Q: The target is a DUF4936 domain-containing protein from Burkholderiales: MQMSQQWFIYYRIRAEDQAEVIQAVRAFQSALCERWPGLMAQVLRRADRQSELLTLMETYEFEPDRVADDPAWSAGGLPRDIEHAALTLAPWLQSARHTEEFVPCV

The starting minibinder is: QRKKMSKKDKKFIKKAYDYFEAYQKGASKEELKKLFLEIFDFLKKNPLANPFATKNVLEYLEKEFKELFFN

The predicted pose of the binder on its target:
């Protein structure tokens, strides 16, 4: 019930592109949340500053009582869906997308 | 003044999003293969303005090619 994975994906973009990138990320996060019931997604910006580059972080997790039994989820479909959507970000990326997967501690 | 995104970059974004949408809607494997190849062929003829981004996308597409066409 509380064993859902959490995914954190971070990368660099140019500060001048911030508004467009965040809009694009929120658009595909909305589509992902429609596909994956109970999926919660956010996009965050690292608080550090004074750079032409910014670090964004996408977060994904399922609501505590919404562990998906969807075959696509159990076959790792969500990570693939995220990366398929993230192809739209490619022209803005200034670094690779770095993915970290975490599970709750028991 | 902000750098403008090229027309080629905008076209890439649209093709990438069309693939993502088709995948989300459960499109057939044949349609997904077609859309994937359109992205791949487009990028080969029209590298992204950022060469680092071009390299990263090509690496991803080659990996995804195995998943889509071998499985």
């Amino acid at each position: 019930m509380q064993m859902s994975q959490q995914w954190f994906i971070y990368y660099r973009i140019r500060a001048e592109d911030q508004a467009e990138v965040i809009q694009a990320v929120r658009a595909f996060q909305s589509a992902l949340c429609e596909r994956w019931p109970g999926l919660m997604a956010q996009v965050l910006r690292r608080a550090d500053r004074q750079s032409e580059l910014l670090t964004l972080m996408e977060t994904y997790e399922f609501e505590p009582d919404r562990v998906a039994d969807d075959p696509a989820w159990s076959a790792g479909g969500l990570p693939r869906d995220i990366e398929h959507a993230a192809l739209t970000l490619a022209p803005w990326l200034q670094s690779a997308r770095h993915t970290e997967e975490f599970v709750p501690c028991v | 003044q902000r750098k403008k995104m090229s027309k080629k970059d905008k076209k890439f974004i649209k093709k990438a999003y069309d693939y993502f949408e088709a995948y989300q809607k459960g499109a057939s494997k044949e349609e997904l293969k077609k859309l994937f190849l359109e992205i791949f062929d487009f990028l080969k003829k029209n590298p992204l303005a950022n060469p680092f981004a071009t390299k990263n996308v090509l690496e991803y597409l080659e990996k995804e090619f195995k998943e889509l066409f071998f499985n």

A: All structures and binding effects here come from computation, not measurement.

Q: The first mutant is Y23T. Binder Y23, in helix 1, rests against target D81 and H84. Does the swap strengthen or weaken the complex?

A: It is predicted to strengthen it greatly, so Y23T is kept. T23 still contacts target H84, and its backbone hydrogen-bonds to target R35. The smaller side chain may let the helix settle more comfortably.

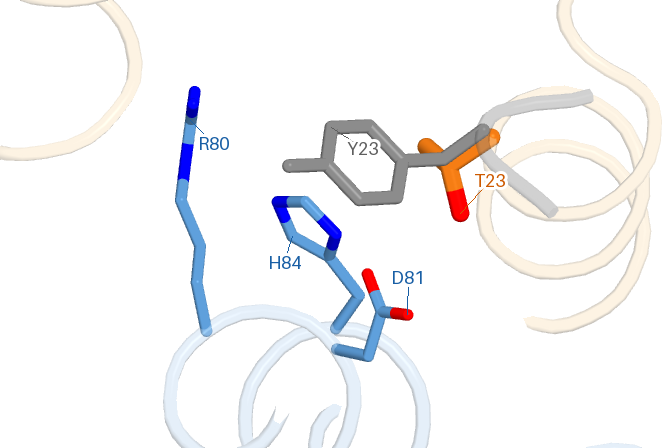
Y23T beside target R80, D81 and H84, with the old side chain gray, the new one orange and target residues blue. Dashes in these pictures mark polar contacts in a single prediction; the text follows the consensus of the predictions, so the two can differ.

Q: In the same helix, binder D9 touches target P91, and binder Y17 touches target T88. Which direction does binding move with D9E+Y17L?

A: Downward, in the prediction, so both swaps are dropped. E9 and L17 keep those same partners, leaving the contacts unable to explain the decline or assign it to either swap.

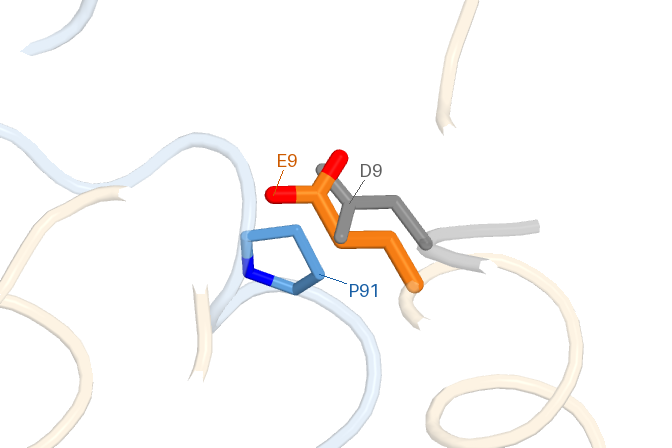
D9E beside target P91.

Q: Binder R2, in the opening loop, forms a salt bridge with target E20. Would R2S disrupt binding?

A: No, predicted binding looks undisturbed, and the best design so far stands. S2 only grazes target E16, which suggests the salt bridge contributes little.

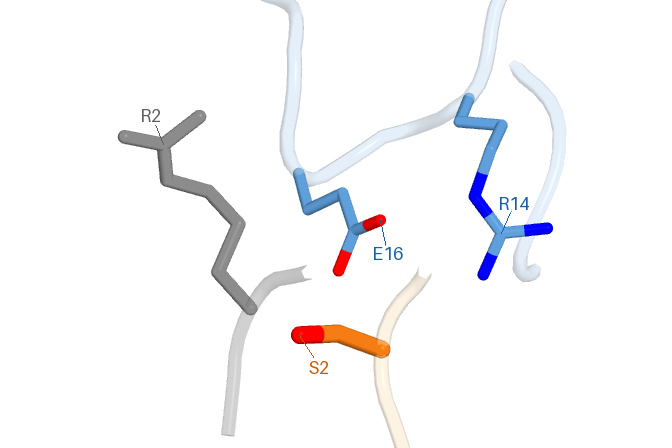
R2S near target R14 and E16, with the old binder laid onto the new pose.

Q: R2S+D9W changes both that partner of target E20 and the aspartate against target P91. How does it fare compared with the best design so far?

A: It is predicted to fare better, and both swaps carry forward. S2 has no lasting contact, while W9 lies against target P91. Binder Y17 also gains target F28, and binder I39 gains target L87, though binder T23 and N50 lose hydrogen bonds. Since R2S alone changes little, D9W probably supplies the gain, perhaps because its broad ring suits proline's nonpolar surface.

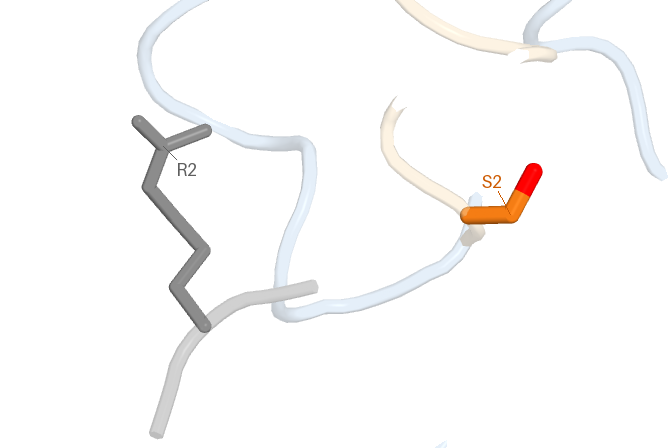
R2S, with the old binder laid onto the new pose and no target residue close enough to draw.

Q: Binder F20, in helix 1, nestles among target F28, A31, L32, H84 and A85. Is F20L predicted to be the better binder?

A: No, it is predicted to be far worse and is set aside. No reliable bound arrangement emerges, so its contacts are unknown. Leucine is hydrophobic too, but may be too small to fill this pocket between target helices.

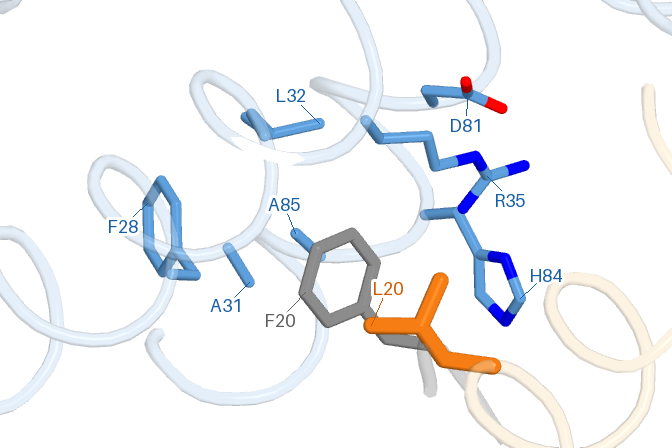
F20L among target F28, A31, L32, R35, D81, H84 and A85.

Q: Binder Y17 now leans on target F28 and T88. Is Y17E likely to make the binder stickier?

A: No, it is expected to be much less sticky, so tyrosine stays. E17 loses target F28 and scarcely reaches T88. A charged carboxylate seems a poor substitute for a ring on this largely nonpolar patch.

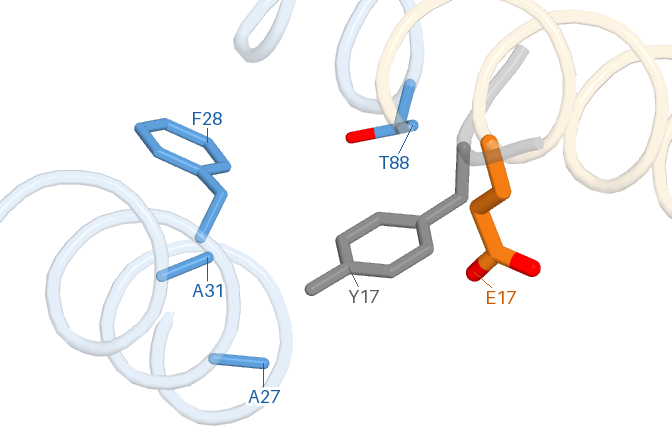
Y17E near target A27, F28, A31 and T88.

Q: Binder Y19, in helix 1, contacts target H84, and binder F52, in helix 3, contacts target S95. Does Y19D+F52M strengthen or weaken the complex?

A: It sharply weakens the modelled complex and is not kept. The mutant cannot be placed on the target with confidence. Losing either ring, or adding a charge, could be responsible.

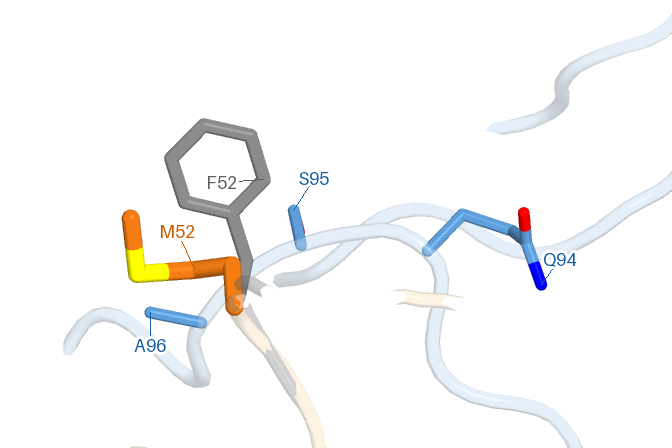
F52M beside target Q94, S95 and A96.

Q: Binder Q24, in helix 1, touches target R35 and hydrogen-bonds to target D81. Binder K63, in helix 3, forms a salt bridge with target E83. Which way does binding move with Q24L+K63H?

A: Predicted binding moves upward, making this the best design so far. L24 fits against target A31, R35 and D81, and H63 hydrogen-bonds to target R80. Leucine may extend the nonpolar patch around binder F20, but neither swap can be credited alone.

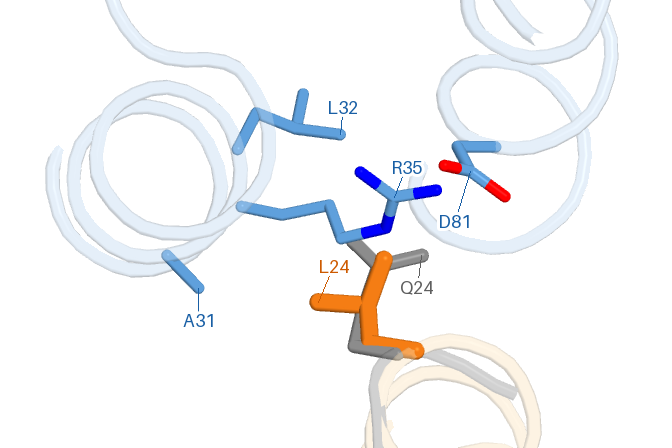
Q24L among target A31, L32, R35 and D81.

Q: Binder A16, in helix 1, faces target L87 and T88, while binder L48, in a loop, touches target A90. Would A16S+L48F disrupt binding?

A: Yes, computed binding suffers, and neither swap stays. S16 keeps the same partners, and F48 reaches target P91 as well as A90. Burying a hydroxyl may be costly, or the larger ring may shift the loop, where binder N50 trades target Q94 for L93.

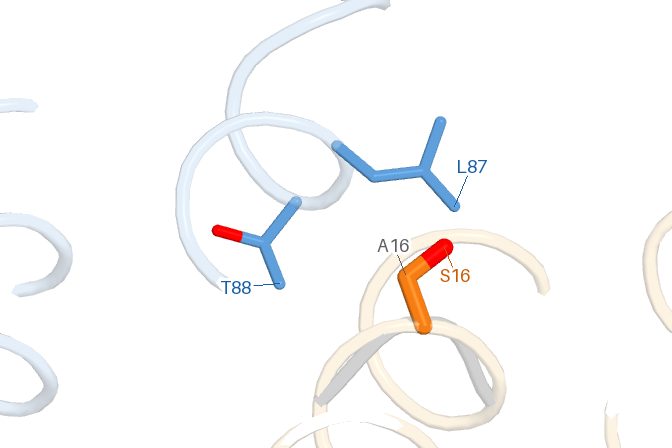
A16S against target L87 and T88.

Q: I13T+A16K changes that same alanine against target L87 and T88, plus binder I13, which meets target P91 and W92. How does it fare against the best design so far?

A: It is predicted to fare much worse and is discarded. There is no trustworthy pose to read contacts from. Lysine may crowd a tight spot, and threonine may cover the nonpolar target rings less well.

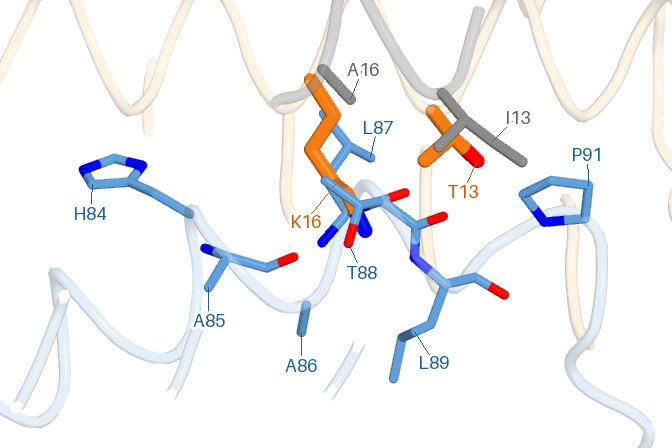
I13T+A16K near target H84, L87, T88 and P91, with the mutant laid onto the earlier design's pose.

Q: Binder E67, in helix 3, only brushes target R80. Is E67N predicted to be the better binder?

A: No, it is predicted to be comparable, so E67 remains. N67 makes the same glancing contact, suggesting that the charge matters little at this edge.

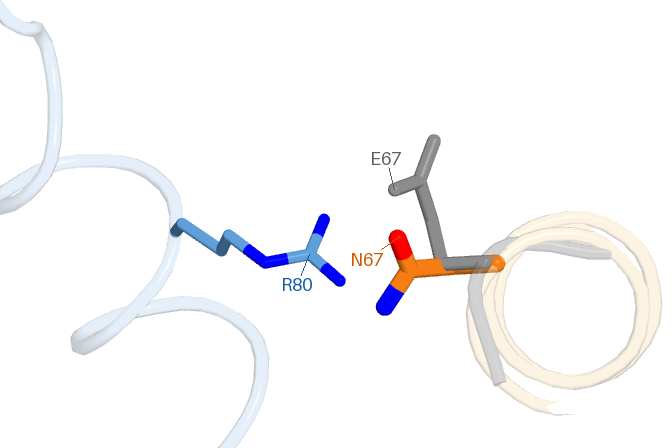
E67N near target R80.

Q: Binder M5, in the opening loop, covers target P91 and W92. Binder F12, in helix 1, contacts target L87 and P91. Is M5L+F12Q likely to make the binder stickier?

A: No, it is expected to be less sticky and is left behind. L5 keeps both partners, but Q12 makes no stable contact. Losing the phenylalanine's nonpolar packing is a plausible cause, though the pair does not isolate it.

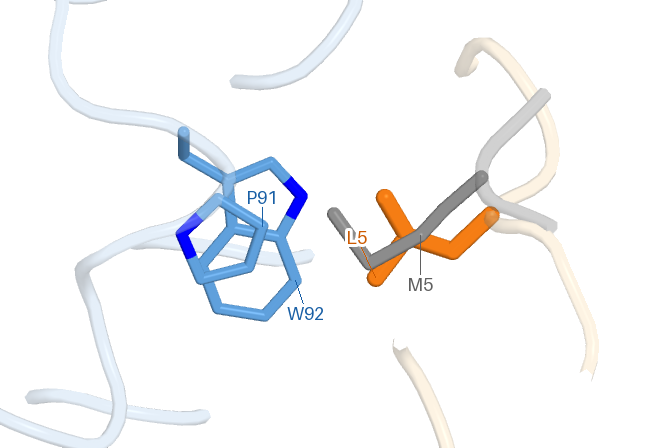
M5L beside target P91 and W92.

Q: M5S+Y19I replaces that methionine on target P91 and W92, along with binder Y19, now only skimming target H84. Does it strengthen or weaken the complex?

A: It is predicted to weaken it severely, so the best design so far is unchanged. S5 holds no steady contact, while I19 sits against target H84. Elsewhere, binder F12 and I39 lose target L87, and binder Y17 loses target F28. Reduced nonpolar packing may explain the drop, with either swap contributing.

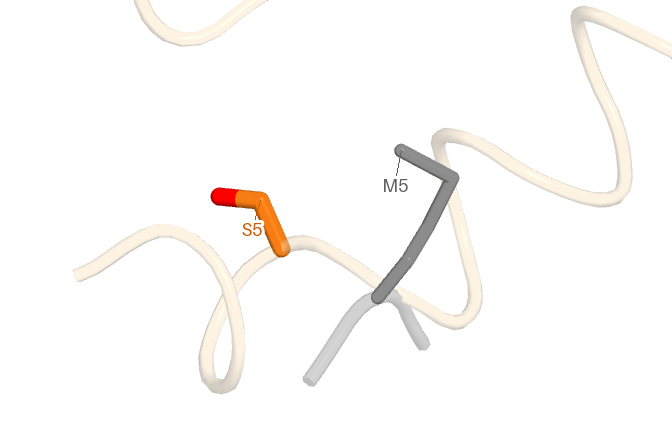
M5S, with the old binder laid onto the new pose and no target residue near enough to show.

Q: F20M+E64K alters the ring in the pocket around target F28 and H84, and binder E64, in helix 3, which forms a salt bridge with target R80. Which direction does binding move?

A: Steeply downward, by prediction, and neither swap is adopted. No dependable pose emerges. Methionine may fit the pocket poorly, and lysine could repel target R80, but their effects cannot be separated.

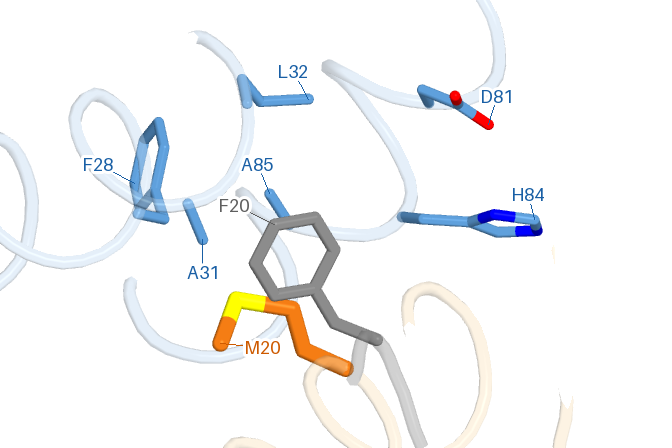
F20M among target F28, A31, L32, D81, H84 and A85.

Q: Would Y17R, replacing the binder's tyrosine against target F28 and T88, disrupt binding?

A: Yes, predicted binding falls, so Y17 is retained. R17 hardly touches target T88 and misses F28. With either charge faring worse here, the aromatic ring is probably what matters.

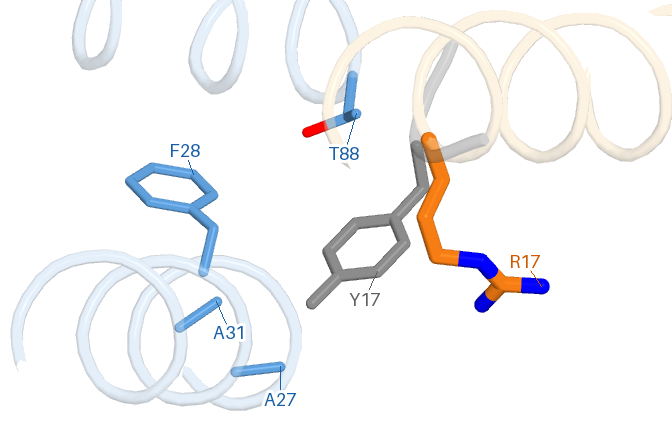
Y17R near target A27, F28, A31 and T88.

Q: F20Y adds a hydroxyl to the ring lying among target F28, A31, L32, H84 and A85. Is this mutant predicted to be the better binder?

A: No, it is predicted to be far worse, and F20 stays. Y20 keeps target H84 and A85 but loses F28, A31 and L32, while binder Y17 and L24 also shed contacts. The pocket apparently lacks room or a polar partner for the hydroxyl.

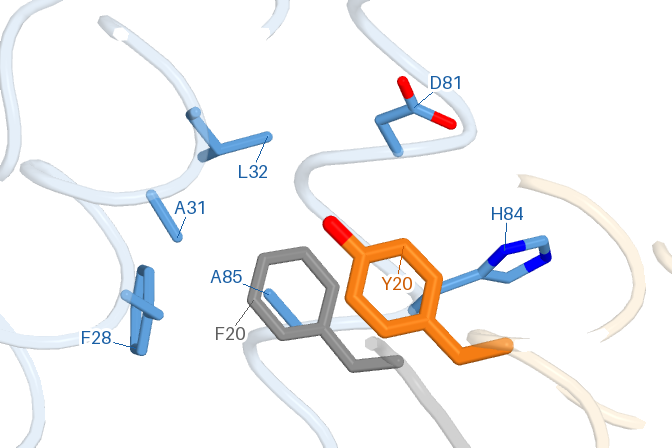
F20Y among target F28, A31, L32, D81, H84 and A85.

Q: Which design comes out best overall?

A: The one carrying R2S+D9W+Y23T+Q24L+K63H, which has a confidently modelled interface and is predicted to bind far better than the start: QSKKMSKKWKKFIKKAYDYFEATLKGASKEELKKLFLEIFDFLKKNPLANPFATKNVLEYLEHEFKELFFN

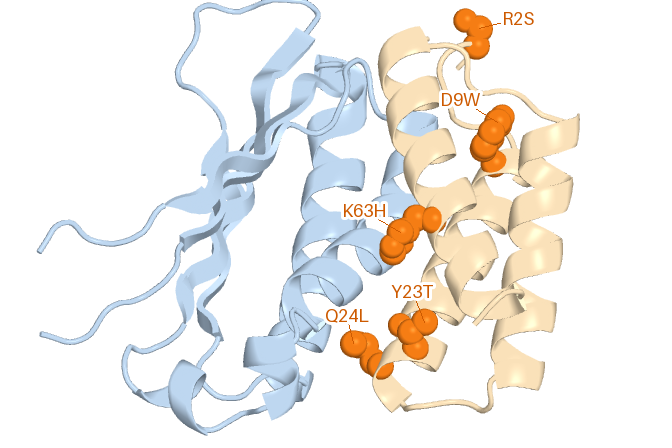
The whole final complex, with the target pale blue, the binder pale orange and side chains that differ from the start as orange spheres.

Q: What does this target want from a binder?

A: The predictions favor a largely nonpolar face on binder helix 1. At its center, F20 fills the pocket of target F28, A31, L32, H84 and A85, flanked by aromatic Y17 and compact T23. Binder M5, W9, F12 and I13 supply hydrophobic cover around target P91 and W92. Small A16 and nonpolar L24 also appear to suit the binder, though that evidence comes from paired swaps.

On helix 3, the favored design sets binder F52 against target S95 and A96, and binder Y60 against target E83, H84 and L87. Binder H63 and E64 give target R80 polar partners.

The predictions argue against replacing binder F20 even with similar residues, or putting a charge at position 17. More tentatively, they disfavor polar side chains at binder positions 5, 12, 13 and 16.